The target is a class I SAM-dependent methyltransferase from Thermoprotei.

Target sequence: MMHYFKKTPGKRVLIPLVIHGVSLQFVSYTSLFSGSSVDEGTLLLLENIKMPEEGVVLDVGCGYGIIGITIARLNSKLRVYMTDINPLAVRVSKLNAKINNVGERVTVLEGDRYDPVKGILFNGIYSNPPLSAGMKVVEDIVLGAKEHLTKDGFAQFVIAKGGKYLAERAKKVYSYVEAMSKKGYILLYLKP

Starting minibinder: MTEEEKMKIMHQLALFFQIRANKNDDDEEEFDERLVKFSKEARELLDSGDKGSIKEFREKLLKE

Folding the sequences together gives this model.
């Protein structure tokens, strides 16, 4: 009997995006979260994206890199950190940063949530945390962002489930909480 | 050009690139190198808005 050690991550796909006047192209794999298309929640976040004028930002759980790379394309004064626990996502995001000509301003790190960026403060933090990670992980991403923000920084999250609960939890942690409901998602905007 | 028109063209170009890449039987590194070059060209053409140049690029992708 022949043993197949599948090291391939599924099929390669190309995912185009045109948003806010910029054109982007991404490669992804079918094994990645939303690896075949632009996730609806991610698109809602990007349509409503807020960015600092300059500085350093973080994309937590970056996947194939669509949030962080789009931000880098929209504002050339930003340096962008992107983290993911999946080594395939890290490799794909690095390639996509090169594909979209932002590789010099993007740093992709393998690790769990904020572990790879411990001790770094950001002007902006973004995430579309996966539901499959569980509410505990999603909550840790949303609330844990505060200690990684500069005093005038902010976080933006798109939440598919439990967003009202997270908004109420965030009000006990952040000085400013804005929650917008759209298409069944909650978009959170949080200031420390 | 509108974002909707650019999106349609980007989908068509991505499809043509994939067809050509499958025909070339590229390994992963060769595919990635071609993709970087393709993406740069496609982006520059769409930003220019020159429909004639976009048509020529699309036709070039279909040639062997």
């Amino acid at each position: 009997m022949m043993h197949y050690f599948k090291k391939t991550p599924g099929k390669r796909v190309l995912i185009p995006l045109v948003i806010h006047g910029v054109s982007l192209q991404f490669v992804s794999y079918t094994s990645l979260f939303s690896g075949s298309s632009v996730d609806e929640g991610t698109l809602l976040l990007l349509e409503n994206i807020k960015m600092p004028e300059e500085g350093v930002v973080l994309d937590v759980g970056c996947g194939y890199g669509i949030i962080g790379i789009t931000i880098a394309r929209l504002n050339s004064k930003l340096r962008v950190y992107m983290t993911d626990i999946n080594p395939l996502a890290v490799r794909v995001s690095k390639l996509n940063a090169k594909i979209n000509n932002v590789g010099e301003r993007v740093t992709v790190l393998e690790g769990d949530r904020y572990d790879p960026v411990k001790g770094i403060l950001f002007n902006g933090i973004y995430s579309n945390p996966p539901l499959s990670a569980g509410m505990k992980v999603v909550e840790d991403i949303v609330l844990g962002a505060k200690e990684h923000l500069t005093k005038d920084g902010f976080a933006q999250f798109v939440i598919a489930k439990g967003g009202k609960y997270l908004a109420e939890r965030a009000k006990k942690v952040y000085s400013y909480v804005e929650a917008m409901s759209k298409k069944g998602y909650i978009l959170l905007y949080l200031k420390p | 050009m509108t974002e909707e028109e650019k999106m349609k063209i980007m989908h068509q170009l991505a499809l043509f690139f994939q067809i050509r890449a499958n025909k070339n039987d590229d390994d992963e590194e060769e595919f990635d190198e071609r993709l970087v070059k393709f993406s740069k060209e496609a982006r520059e053409l769409l930003d220019s808005g020159d429909k004639g140049s976009i048509k020529e690029f699309r036709e070039k992708l279909l040639k062997e």

All structures and binding effects here are computed rather than measured, and they may be mistaken.

Swapped into the starting binder, the Asp32 to Glu mutation boosts predicted binding. On the binder's second helix, Asp32 forms a salt bridge with target Arg12 and rests against target Leu95. Glu32 keeps the leucine contact but pairs with target Arg91, which its extra methylene may help it reach in this pose. This variant becomes the running best.

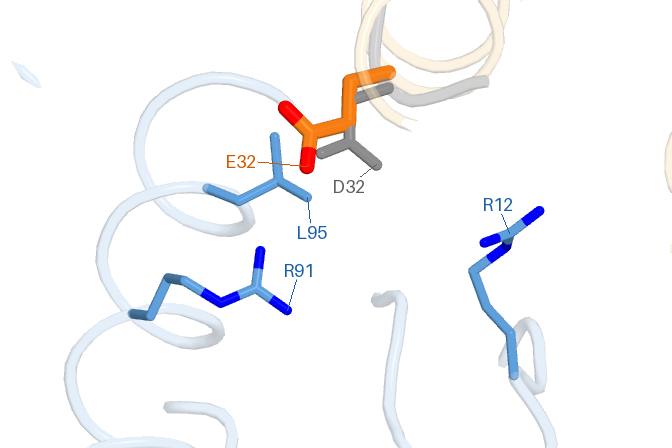
Asp32 to Glu near target Arg12, Arg91 and Leu95, with the old side chain gray, the new one orange and target residues blue. In every panel, a dashed line is a polar contact in that particular model; the text counts only contacts that most of the models share.

Judged against the running best, Ile19 to Met, Arg20 to Ala, Glu28 to Asp and Ser39 to Tyr together confer improved predicted binding. Binder positions 19 and 20, on the first helix, make no lasting contact before or after. On the second helix, position 28 trades a salt bridge with target Arg91 for one with Arg12 and gains contacts along target Lys6 to Thr8. Where Ser39 only grazes target Gln25 and Ile99, the broad ring of Tyr39 lies against both. The pose also shifts, and no single mutation can take the credit. All four are carried forward.

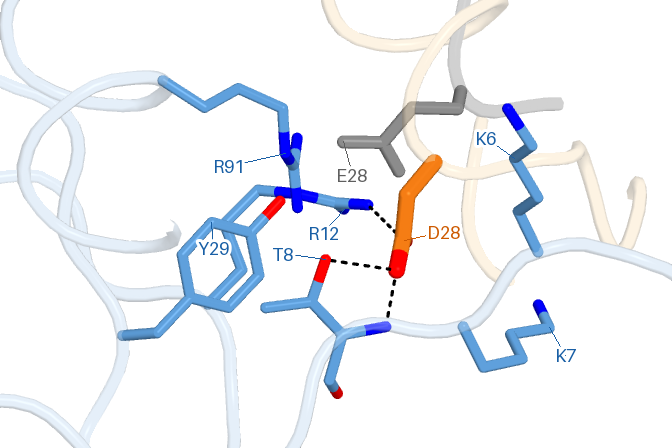
Glu28 to Asp, with target Lys6, Lys7, Thr8, Arg12 and Arg91.

Incorporating Tyr39 to Gln is expected to reduce affinity sharply. Gln39 still touches target Gln25 and Ile99, and adds Leu24 and a hydrogen bond to the Ser23 backbone. However, the pose moves, and binder His11 and Gln18 leave target Leu14. A flexible amide seems a poor substitute for the aromatic ring, so Tyr39 stays.

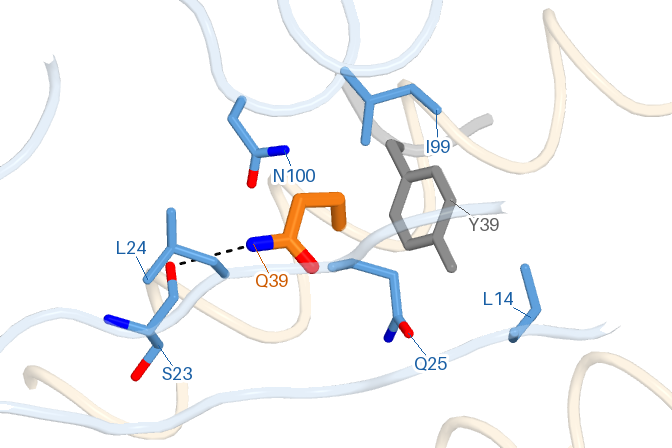
Tyr39 to Gln, with target Ser23, Leu24, Gln25 and Ile99.

Relative to the running best, Asp28 to His is predicted to bind about the same. The contacts with target Lys6 to Thr8 give way to packing on Pro9, and the salt bridge to target Arg12 becomes a hydrogen bond. A polar partner for that arginine may be enough here, even without a negative charge. Asp28 is retained.

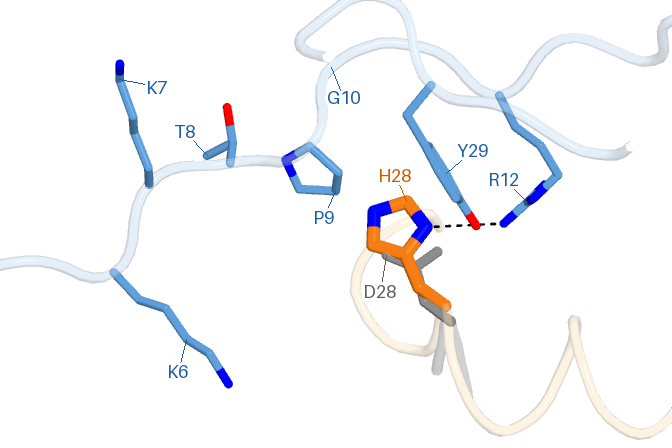
Asp28 to His, beside target Lys6 to Gly10 and Arg12.

Glu32 to Asp is a probable wash for modelled binding. The shorter acid loses a hydrogen bond to target Tyr29, and binder Asp28 lets go of target Lys7 and Thr8. Unlike in the starting design, though, Asp32 now reaches target Arg91 while still touching Leu95, which suggests that this pairing matters more than side-chain length. Glu32 remains.

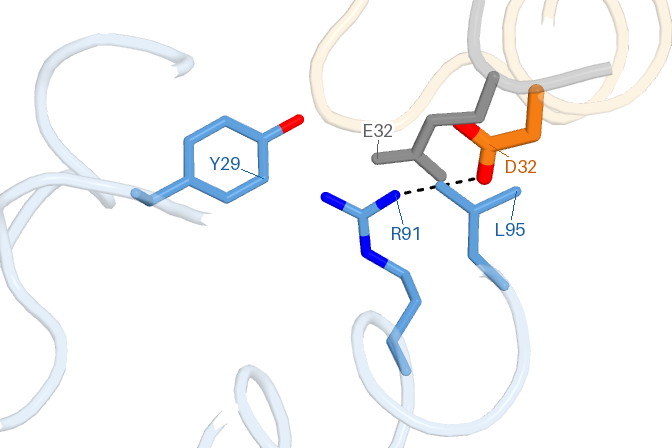
Glu32 to Asp, with target Tyr29, Arg91 and Leu95.

The predicted effect of Met7 to Gln, His11 to Asp, Phe17 to Lys and Leu62 to Lys on binding is strongly negative. No reliable pose emerges. In the running best, Met7 and His11 on the first helix cover target Leu14, Pro16 and Val18, while Phe17 and Leu62 have no stable target contact. Placing an amide and an acid over that nonpolar strand is a plausible cause, though the four mutations cannot be separated. None is kept.

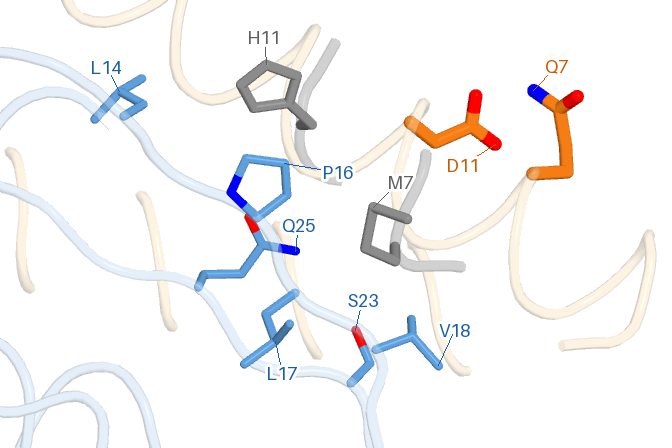
Met7 to Gln and His11 to Asp, laid onto the earlier pose near target Leu14, Pro16 and Val18.

Introduced into the running best, Met7 to Phe, Met10 to His, Phe31 to Gln and Tyr39 to His impair predicted binding. Phe7 extends the methionine's contacts to target Leu17 and Ser23. His10 still meets target Gln25, and His39 still meets Gln25 and Ile99. Gln31 hydrogen-bonds to target Arg12, where Phe31 packs against it. The contacts do not single out a cause, although three of the mutations put smaller or more polar groups in packing positions. The set is dropped.

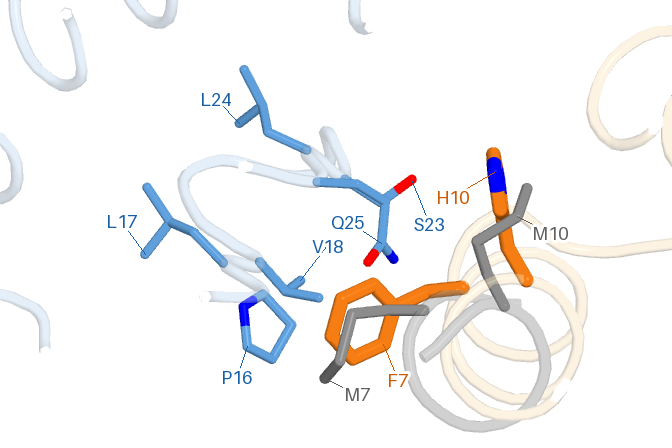
Met7 to Phe and Met10 to His, with target Pro16, Leu17, Val18, Ser23 and Gln25.

Compared with the running best, Met7 to Glu confers greatly diminished predicted binding. Position 7 leaves target Pro16 and Val18 for a salt bridge with Arg73 and a hydrogen bond to the Ser23 backbone. As the pose shifts, binder Met10 loses target Gln25 and binder His11 loses target Leu14. The new polar bonds apparently cannot repay the lost hydrophobic packing, and Met7 stays.

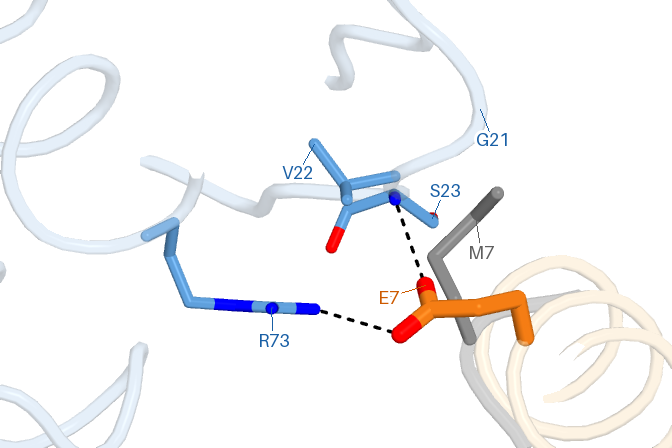
Met7 to Glu, with the old binder laid onto the new pose near target Ser23 and Arg73.

Incorporating Met10 to His, Asp27 to Gln, Asp28 to Tyr and Glu32 to Trp is predicted to reduce affinity severely. The complex has no dependable pose, so new contacts cannot be read. Beforehand, Met10 lies on target Gln25, and Asp27 in the binder's loop only brushes target Phe5 and Lys6. Replacing the acids that face target Arg12 and Arg91 with bulky aromatics may remove attraction and add crowding, but no mutation is isolated. The running best stands.

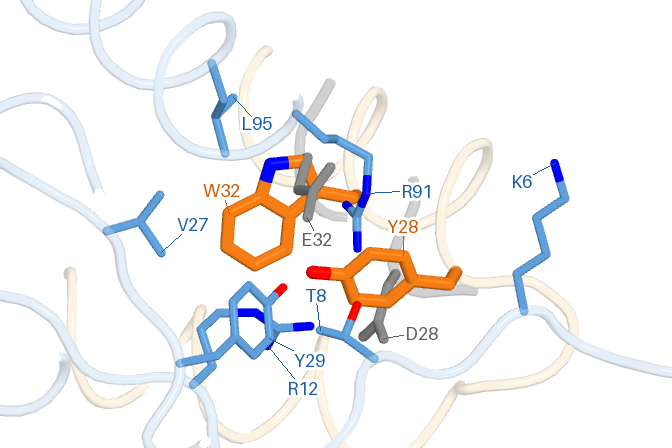
Asp28 to Tyr and Glu32 to Trp, laid onto the earlier pose near target Arg12, Tyr29, Arg91 and Leu95.

Relative to the running best, Glu32 to Thr is predicted to bind worse. Thr32 keeps target Leu95 but loses both Tyr29 and the Arg91 salt bridge, and binder Asp28 releases target Lys7 and Thr8. The earlier Glu32 to Asp variant tolerates all these losses except the salt bridge, which points to the missing charge as the cause. Glu32 is kept.

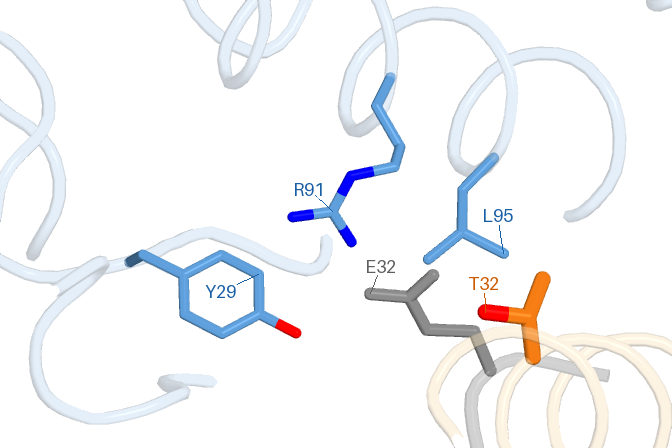
Glu32 to Thr, with target Tyr29, Arg91 and Leu95.

Asp26 to Phe is a predicted improvement in binding. This residue sits in the loop between the binder's first two helices, and its backbone hydrogen bond moves from target Lys7 to Arg12. Binder Gln18 gains a bond to the Arg12 backbone and binder Leu35 settles on target Leu14, while binder Asp28 loses target Lys7 and Thr8. The ring itself shows no target contact, so it may act by reshaping the loop. This variant is the new running best.

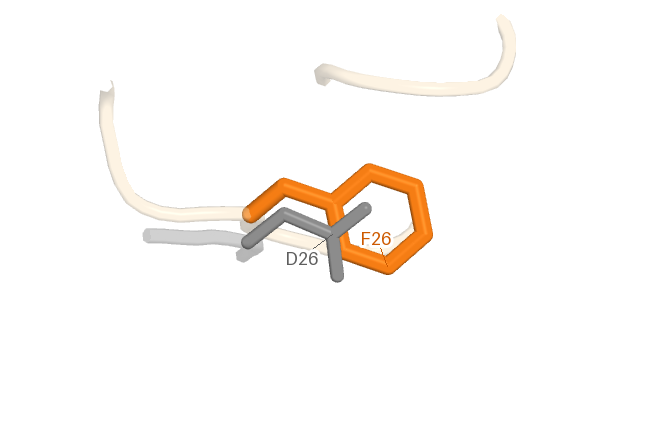
Asp26 to Phe, with no target residue close enough to be drawn.

The computed effect of Phe17 to Lys on binding is negative. Neither side chain holds a contact with the target from this first-helix position. Even so, the Phe26 backbone bond to target Arg12 and the Leu35 contact with target Leu14 disappear, and Gln18 bonds to the Arg12 side chain instead of its backbone. A new salt bridge from binder Glu29 to target Arg91 evidently does not compensate. Phe17 may support the binder's local shape, and it stays.

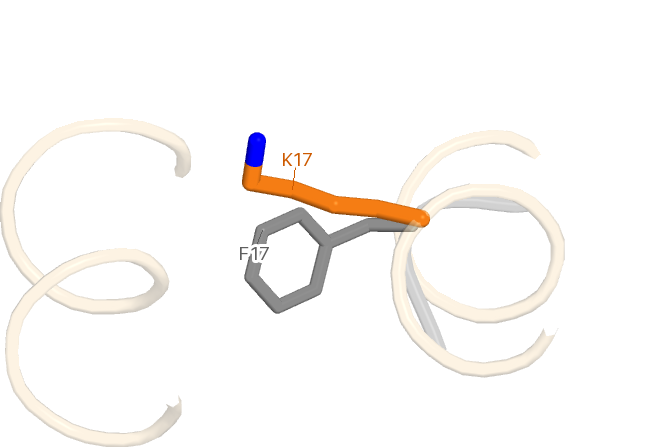
Phe17 to Lys, with no target residue near enough to show.

Swapped into the running best, the Glu64 to Gln change does not alter predicted binding. The binder's C-terminal residue makes no consistent target contact in either form, so its charge seems to matter little. Glu64 is retained.

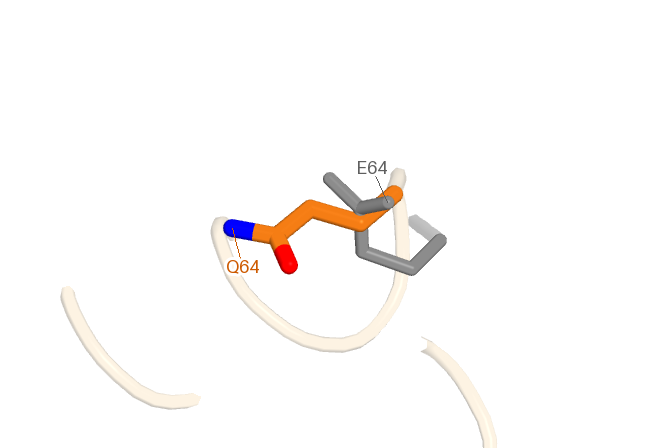
Glu64 to Gln, with no target residue within drawing range.

Judged against the running best, Ile54 to Lys confers diminished predicted binding. Position 54, on the binder's third helix, does not engage the target before or after. Yet binder Gln18 and Phe26 lose their bonds to target Arg12, and binder Leu35 loses target Leu14. A charge in place of a hydrophobic residue may disturb the packing of the helices behind the interface. Ile54 stays.

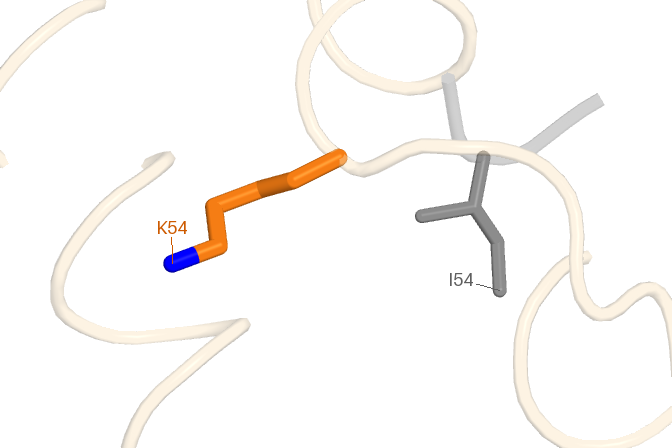
Ile54 to Lys, with the old binder laid onto the new pose and no target residue close enough to draw.

Incorporating Leu61 to Val is expected to reduce affinity. Neither residue at this third-helix position has a lasting target contact, and the interface offers no explanation. Valine is shorter and less suited to helices, which could weaken the fold. Leu61 is kept.

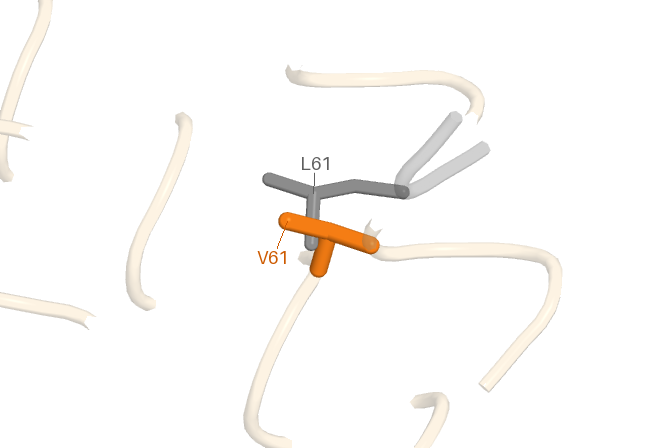
Leu61 to Val, with no target residue near enough to show.

Relative to the running best, Lys55 to Leu is expected to bind about the same. This third-helix position stays clear of the target with either side chain and appears tolerant of the swap. Lys55 remains.

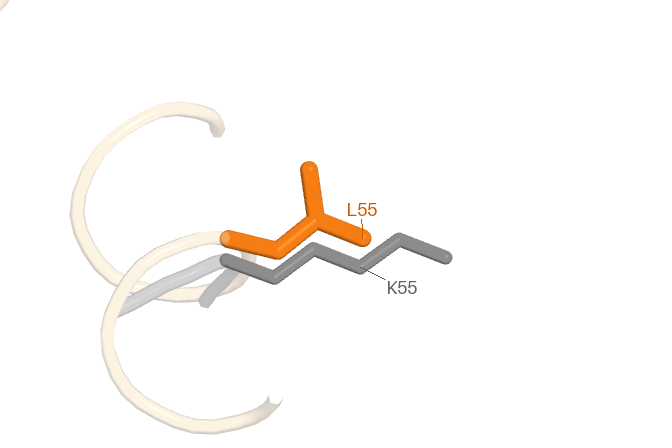
Lys55 to Leu, with no target residue within drawing range.

The best design overall carries Ile19 to Met, Arg20 to Ala, Asp26 to Phe, Glu28 to Asp, Asp32 to Glu and Ser39 to Tyr. It is predicted to bind far better than the starting design, with a confidently modelled interface.

Final sequence: MTEEEKMKIMHQLALFFQMAANKNDFDDEEFEERLVKFYKEARELLDSGDKGSIKEFREKLLKE

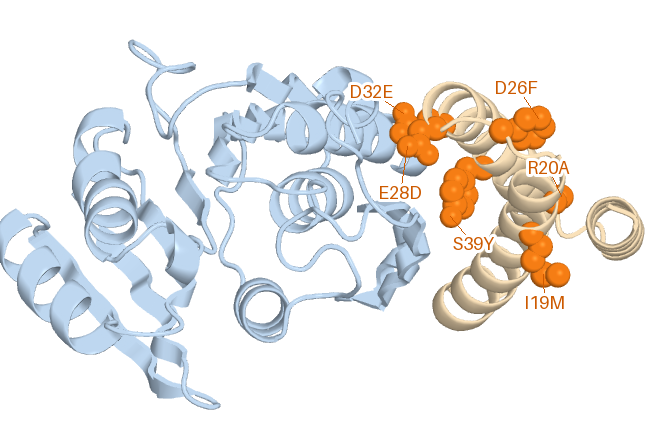
The final complex, with the target pale blue, the binder pale orange and side chains that differ from the start as orange spheres.

Against this target, the predictions favor nonpolar packing flanked by polar partners for two arginines. Binder Met7 covers target Pro16 and Val18, supported by His11 on target Leu14 and Pro16 and by Met10 on target Gln25. On the second helix, hydrophobic Leu35 meets target Leu14, Val27 and Ile99, and position 39 does best with tyrosine against target Gln25 and Ile99. Binder position 32 favors an acid, Glu or Asp, that reaches target Arg91. Target Arg12 is held by binder Gln18, the loop backbone at Phe26 and Asp27, the ring of Phe31, and a polar residue at 28, where Asp and His perform alike.

The predictions disfavor a charge at binder position 7, glutamine at 39 and loss of the acid at 32, and new polar bonds do not reliably make up for lost packing. They also favor keeping binder Phe17, Ile54 and Leu61, which appear to matter without holding any contact with the target.